Scientist: The target is arsenate reductase from Bacteroidota, and the binder is a nanobody.

Target sequence: MEDKIYHLSTCDTNRKILAEVKPGKKVKQINIKENNISEEDLDYVAEQLGGYEQVFSRKAQKYRKLGLHERELSEQEIKQLILEEYTFLKRPVSIINGKAFAGYTKEMVEGLKAELHAKKK

Starting nanobody: QVQLVESGGGLVQPGGSLRLSCAASGSDFSLASHGWYRQAPGKQRELVAHINKNGRTNYADSVKGRFTISRDNAKNTVYLQMNSLKPEDTAVYYCNEFLLTSGGGGGGSFKLTISWGQGTQVTVSS

Computed backbone of the complex, before any changes:
Amino acid sequence: MEDKIYHLSTCDTNRKILAEVKPGKKVKQINIKENNISEEDLDYVAEQLGGYEQVFSRKAQKYRKLGLHERELSEQEIKQLILEEYTFLKRPVSIINGKAFAGYTKEMVEGLKAELHAKKK
Amino acid sequence: QVQLVESGGGLVQPGGSLRLSCAASGSDFSLASHGWYRQAPGKQRELVAHINKNGRTNYADSVKGRFTISRDNAKNTVYLQMNSLKPEDTAVYYCNEFLLTSGGGGGGSFKLTISWGQGTQVTVSS
């Protein structure tokens, strides 16, 4: 599993997180506006974090415009929404040493930073 | 065909403890990850705790320090130990399984299979 971080380059929060955690040159940084998360990577992070819900963002304008706030969404519906529209992906999403991280909570950012700088394989 | 059966729910006073069990059959249990989710009336289902095949855990903020997820590969069973229960923990609790497999062919694709139990009611009331 290749080390990578999915981010949105125009997002101030994502830029600050990347500056703080300092992923290094070996970590592939993928701008989701240009290249959305692959189905393979989405399935992997959902398995690790406990569902596609854990990587789904309700902050996009399309969430309300499509009326999604008015009903329950199944895991398969959430998966398809994320694959079709990058703004539904919670960001950043990282796979580092096979471990998944999503979002910008203090715990996720500190965990990502620790994993990036762990001395290991 | 994976079947997941929850047990251990019930009525308990605030401050009490319960241990939920989820027995899996038809599963490649040790290769999968497992979780506990809950849904209160009128609310969306939310993650409570998740454990991957390597033992890494993830908890909702509202239960950290009070709940512990664990699993026993020999018994194909995942557990949720719930301590210091509060009325807001009242919900139907579901276990689930995430199994990530290769999609076949040399293309490197994966397939995620998600299985759910039927749920067990937990009620915390004085």

Where do they meet?

Colleague: Mainly along an acidic target helix, around Glu39 to Leu49, and the loop after it. Numbering is sequential along each chain, not an antibody scheme. All structures and binding outcomes here are computed, with no experiment behind them.

Scientist: What does the first step, p.Ser33Thr + p.Phe110Leu, do to the nanobody?

Colleague: Ser33 in CDR1 hydrogen-bonds to the side chain and backbone of target Glu47, while Phe110 in CDR3 rests on target Glu40. The pair is predicted to diminish binding sharply. No reliable pose emerges, and neither replacement can be blamed alone.

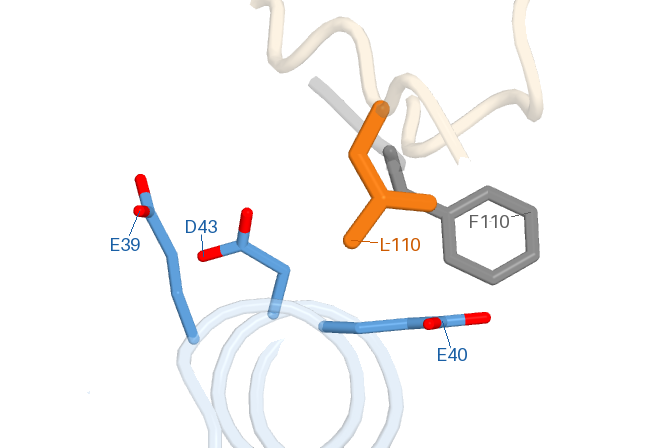
The p.Phe110Leu replacement near target Glu39, Glu40 and Asp43, with the old side chain gray, the new one orange and target residues blue. Throughout, dashed lines are the polar contacts of just the one model drawn; a bond that most other predictions lack is treated as absent in the text.

Scientist: And p.Arg56Tyr + p.Phe98Val?

Colleague: Arg56 in CDR2 hydrogen-bonds to the target's Ala100 backbone, and Phe98 in CDR3 covers target Glu47, Gly50 and Gly51. Predicted binding diminishes greatly, leaving no dependable structure to explain why.

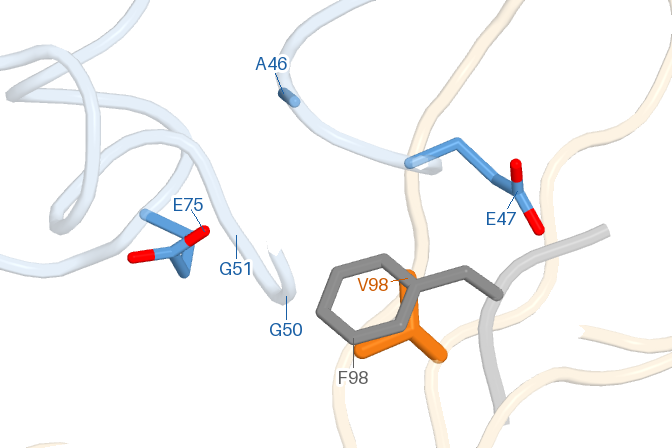
The p.Phe98Val replacement near target Glu47, Gly50 and Gly51.

Scientist: What about p.Leu100Phe?

Colleague: Leu100 in CDR3 lies against target Asp43 and Tyr44. This is predicted to diminish binding steeply, and the nanobody's placement becomes uncertain. The starting design remains the current lead.

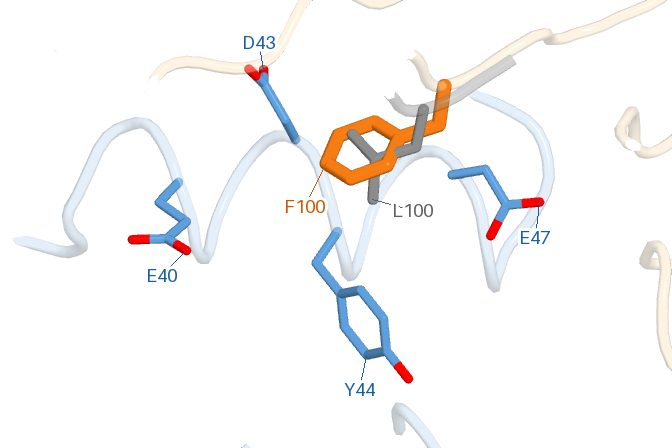
The p.Leu100Phe replacement beside target Asp43 and Tyr44.

Scientist: How does p.Phe98Arg + p.Phe110Tyr fare?

Colleague: It changes the rings lying on target Glu47 and Glu40, respectively, and is predicted to boost binding greatly, becoming the current lead. Arg98 forms a salt bridge with target Glu75 and a hydrogen bond to the target's Gly50 backbone. Tyr110 touches target Met1, Glu40 and Tyr44. Some contacts disappear, including binder Gln44's hydrogen bond to target Arg58. A positive charge probably suits this acidic patch, though the two effects cannot be separated.

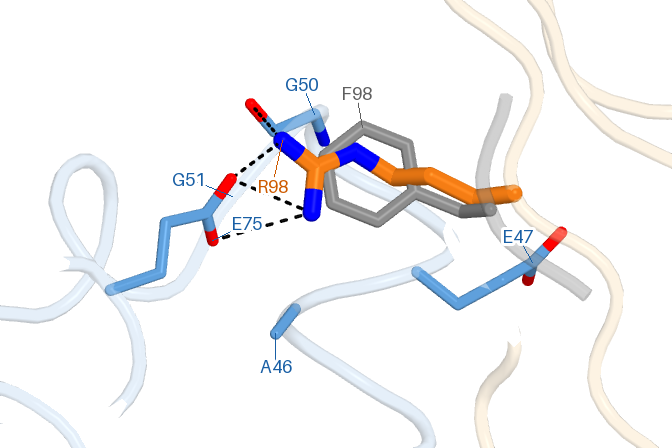
The p.Phe98Arg replacement near target Glu47, Gly50 and Glu75.

Scientist: What happens with p.Asn58Phe?

Colleague: The binder's Asn58, in CDR2, hydrogen-bonds to the backbone of target Leu49. The replacement is predicted to boost binding and is kept. Phe58 settles against target Leu49 and Met108, so covering these hydrophobic side chains seems worth more than the lost bond.

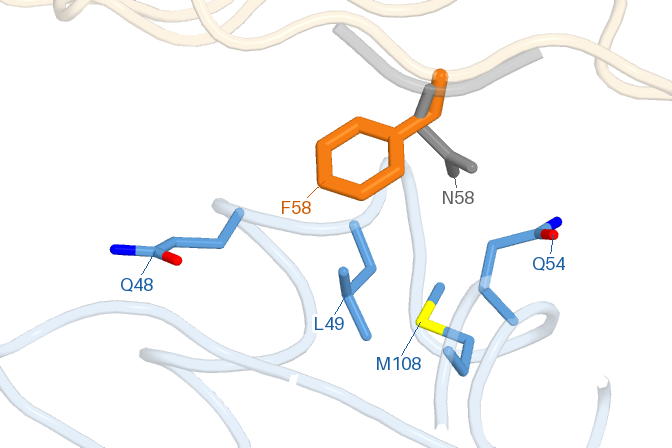
The p.Asn58Phe replacement beside target Leu49 and Met108.

Scientist: And p.Leu100Phe on this background?

Colleague: Leu100 now touches target Asp43, Tyr44 and Glu47. Modelled binding diminishes sharply, with no trustworthy pose, so the current lead stands.

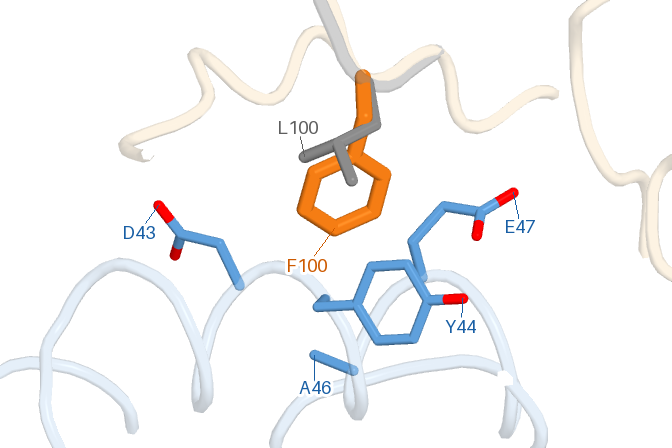
The p.Leu100Phe replacement, overlaid on the earlier pose, near target Asp43, Tyr44 and Glu47.

Scientist: What about p.Lys53Arg + p.Leu100Phe?

Colleague: Lys53 in CDR2 has no lasting target contact, and Leu100 sits as before. Together the replacements are predicted to boost binding, and both carry forward. Phe100 keeps leucine's partners and adds target Glu40. Binder Asn52 gains a hydrogen bond to target Gln48, and binder Leu112 regains target Asp43. Only Arg53 distinguishes this from the previous step, so it apparently makes the ring acceptable. It has no stable target contact itself, and how it helps is unclear.

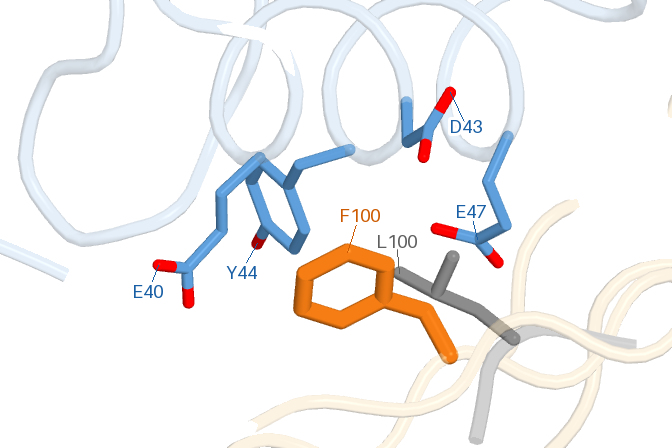
The p.Leu100Phe replacement among target Glu40, Asp43, Tyr44 and Glu47.

Scientist: What does p.Phe100Thr do?

Colleague: It removes the ring spanning target Glu40, Asp43, Tyr44 and Glu47, and is predicted to diminish binding greatly. No convincing pose remains. Threonine may be too short to cover that helix face.

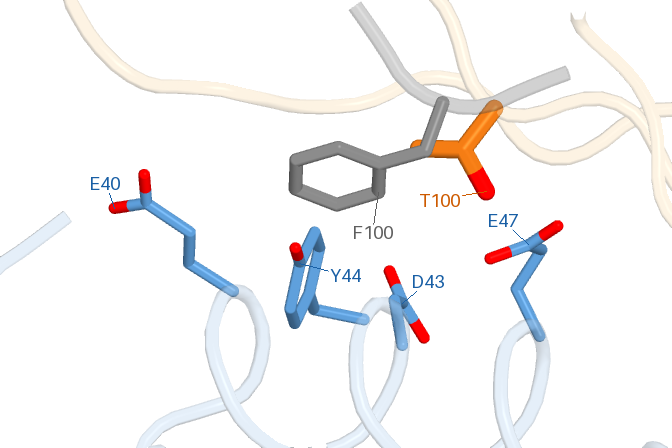
The p.Phe100Thr replacement facing target Glu40, Asp43, Tyr44 and Glu47.

Scientist: And p.His50Thr?

Colleague: His50 in CDR2 hydrogen-bonds to the target's Glu47 backbone and lies against its Leu49 and Gly50. Expected binding diminishes steeply, without a settled pose. Threonine probably cannot reach as far as histidine.

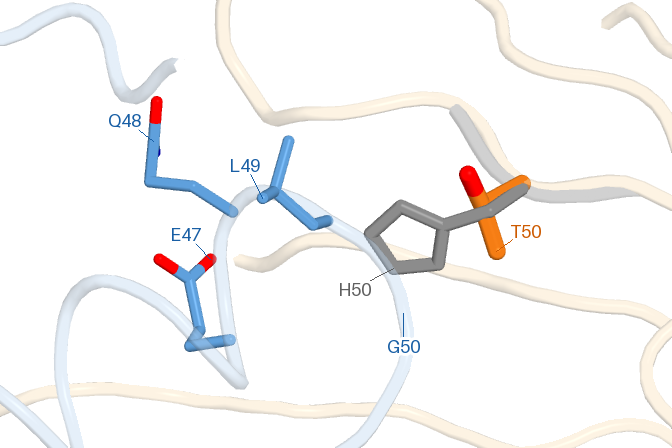
The p.His50Thr replacement, overlaid on the earlier pose, near target Glu47, Leu49 and Gly50.

Scientist: How about p.Tyr110Ser?

Colleague: In the current lead, Tyr110 rests on target Glu40. Predicted binding is essentially unchanged, so tyrosine stays. Ser110 keeps that contact and hydrogen-bonds to target Asp43, while gains elsewhere include binder Ser102 bonding to target Glu40. Polar contacts may compensate for the missing ring.

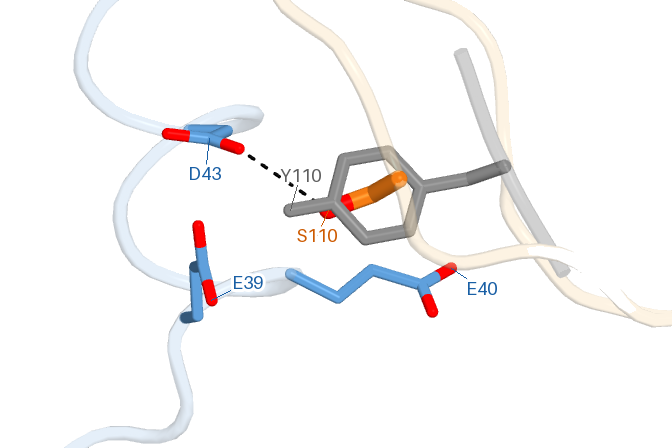
The p.Tyr110Ser replacement beside target Glu39, Glu40 and Asp43.

Scientist: What follows from p.Arg98Asn?

Colleague: Arg98 leans on target Glu47 and pairs with target Glu75. This step is predicted to diminish binding sharply and yields no reliable pose. Short, neutral asparagine would presumably forfeit the salt bridge.

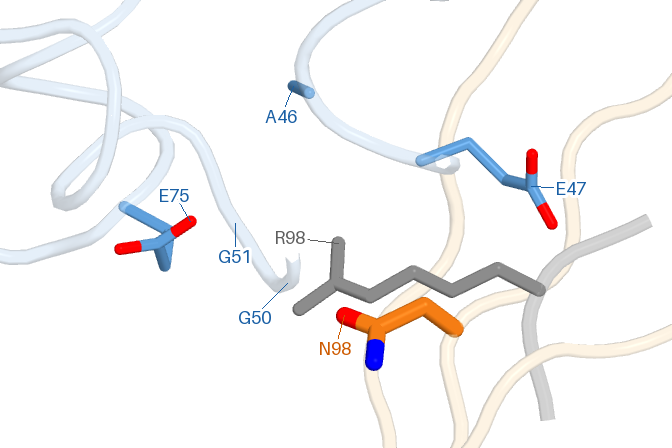
The p.Arg98Asn replacement near target Glu47 and Glu75.

Scientist: And p.Arg98Ala + p.Tyr110Ile?

Colleague: Arg98 has those same partners, and Tyr110 touches target Glu40. Computed binding diminishes greatly, and the complex is poorly defined. Losing the charge, the hydroxyl or both could be responsible.

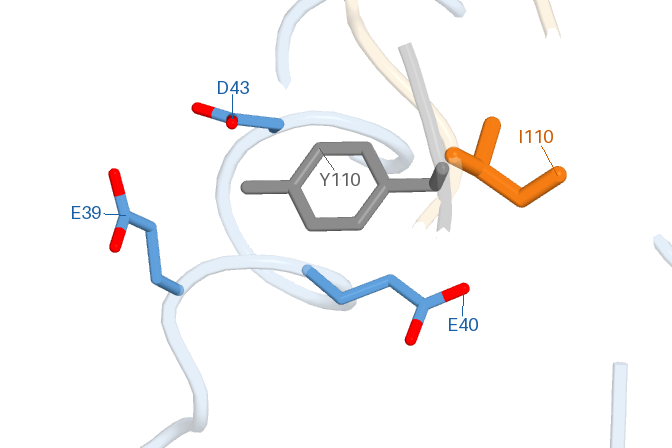
The p.Tyr110Ile replacement, overlaid on the earlier pose, near target Glu39, Glu40 and Asp43.

Scientist: What about p.Asn54Trp + p.Arg98Lys?

Colleague: Asn54 in CDR2 grazes target Lys99, while Arg98 bridges to target Glu75. The pair is predicted to diminish binding steeply, with no dependable placement. Lysine keeps the charge but may miss arginine's geometry, or the bulky tryptophan may interfere.

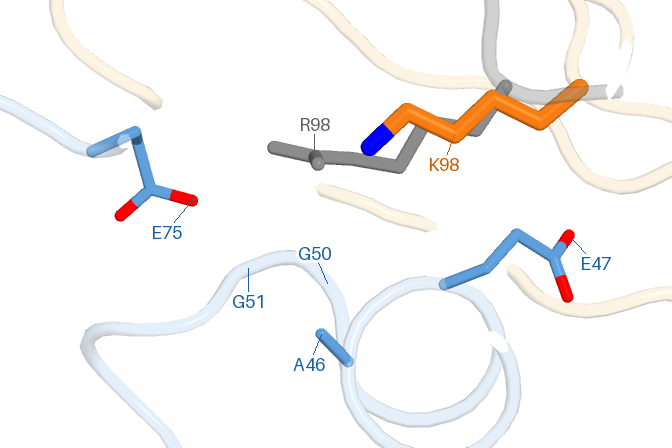
The p.Arg98Lys replacement near target Glu47 and Glu75.

Scientist: How does p.Asn54Asp + p.Gly108Phe fare?

Colleague: Asn54 still brushes target Lys99, and Gly108 in CDR3 has no persistent target contact. This is predicted to boost binding and becomes the current lead. Asp54 only skims Lys99 and Phe108 finds no steady partner, though binder Arg56 gains contact with target Phe101. Charge attraction to Lys99 is plausible, but the contacts don't establish a cause.

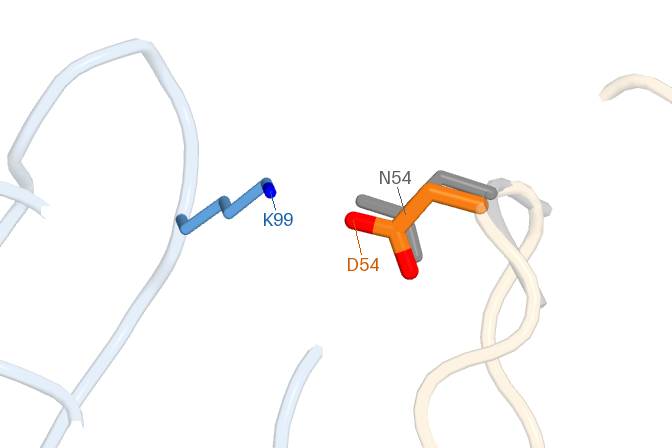
The p.Asn54Asp replacement near target Lys99.

Scientist: And p.Phe100Tyr + p.Tyr110Phe?

Colleague: Phe100 covers target Glu40, Asp43, Tyr44 and Glu47. Tyr110 now lies along target Glu39, Glu40 and Asp43, hydrogen-bonding to the last. Predicted binding diminishes sharply. Tyr100 bonds to the target's Glu40 backbone, while Phe110 retains only Glu40. The cost may come from losing the Asp43 bond, accommodating a hydroxyl at binder position 100, or both.

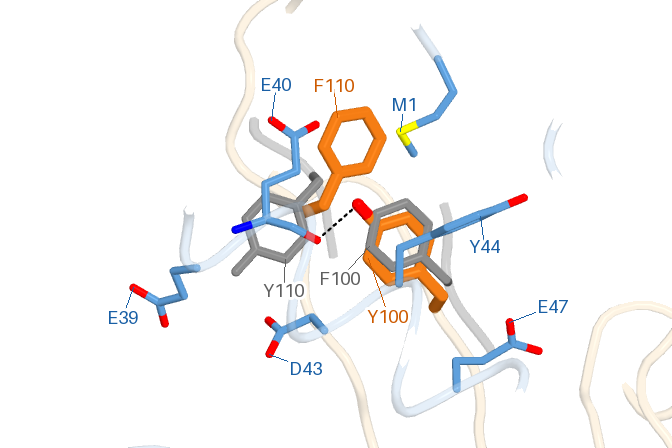
The p.Phe100Tyr + p.Tyr110Phe replacements near target Glu39, Glu40, Asp43, Tyr44 and Glu47.

Scientist: What does p.Ser33Val + p.Tyr110Phe do?

Colleague: Ser33 hydrogen-bonds to target Glu47, and Tyr110 to target Asp43. The step is predicted to diminish binding greatly, leaving no credible pose. Both hydroxyls vanish, which probably matters against carboxylates, although neither effect is isolated.

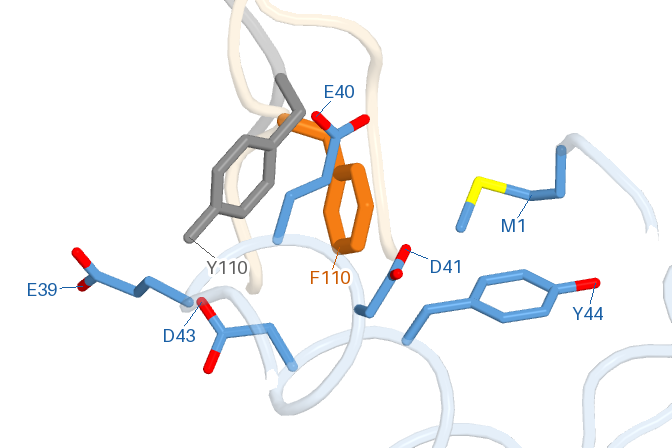
The p.Tyr110Phe replacement, overlaid on the earlier pose, near target Glu39, Glu40 and Asp43.

Scientist: How about p.Phe58Leu?

Colleague: Phe58 covers target Leu49 and Met108. Modelled binding holds about level, and phenylalanine stays. Leu58 touches only Leu49, suggesting that this hydrophobic contact may be enough.

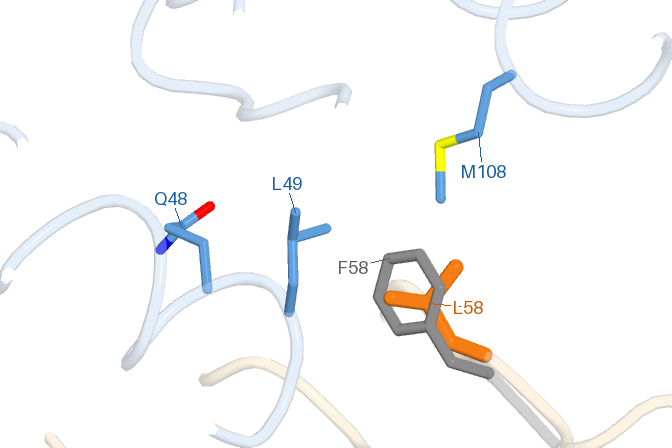
The p.Phe58Leu replacement beside target Leu49 and Met108.

Scientist: Which design is best overall?

Colleague: The one carrying p.Lys53Arg + p.Asn54Asp + p.Asn58Phe + p.Phe98Arg + p.Leu100Phe + p.Gly108Phe + p.Phe110Tyr. That combination is predicted to boost binding greatly over the start, with a confidently modelled interface.

Its sequence is: QVQLVESGGGLVQPGGSLRLSCAASGSDFSLASHGWYRQAPGKQRELVAHINRDGRTFYADSVKGRFTISRDNAKNTVYLQMNSLKPEDTAVYYCNERLFTSGGGGGFSYKLTISWGQGTQVTVSS

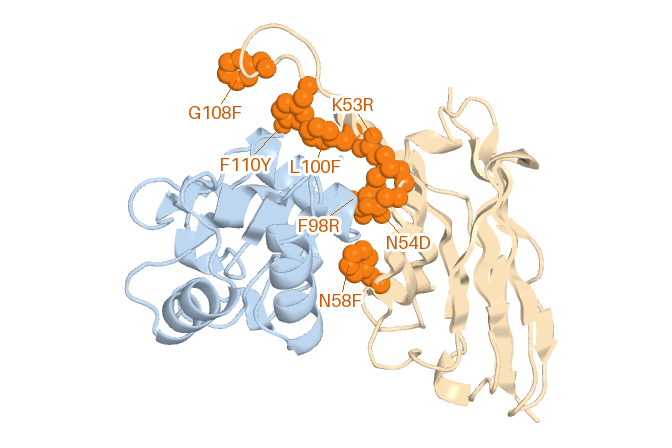
The final complex, with the target pale blue, the binder pale orange and side chains that differ from the start as orange spheres.

Scientist: So what does this target want from a binder?

Colleague: The predictions favor hydrogen-bond donors and broad packing along its acidic helix. Binder Ser33 and His50 hold target Glu47, and binder Arg98 reaches target Glu75. A hydrophobic phenylalanine or leucine at binder position 58 covers target Leu49, while a hydroxyl-bearing tyrosine or serine at 110 can engage target Asp43. Binder Phe100 spans the helix face, but is favored only alongside Arg53.

They disfavor threonine at binder positions 50 and 100, and asparagine at 98. Replacing Ser33 or putting a purely hydrophobic side chain at 110 also looks risky, though that evidence comes only from paired replacements.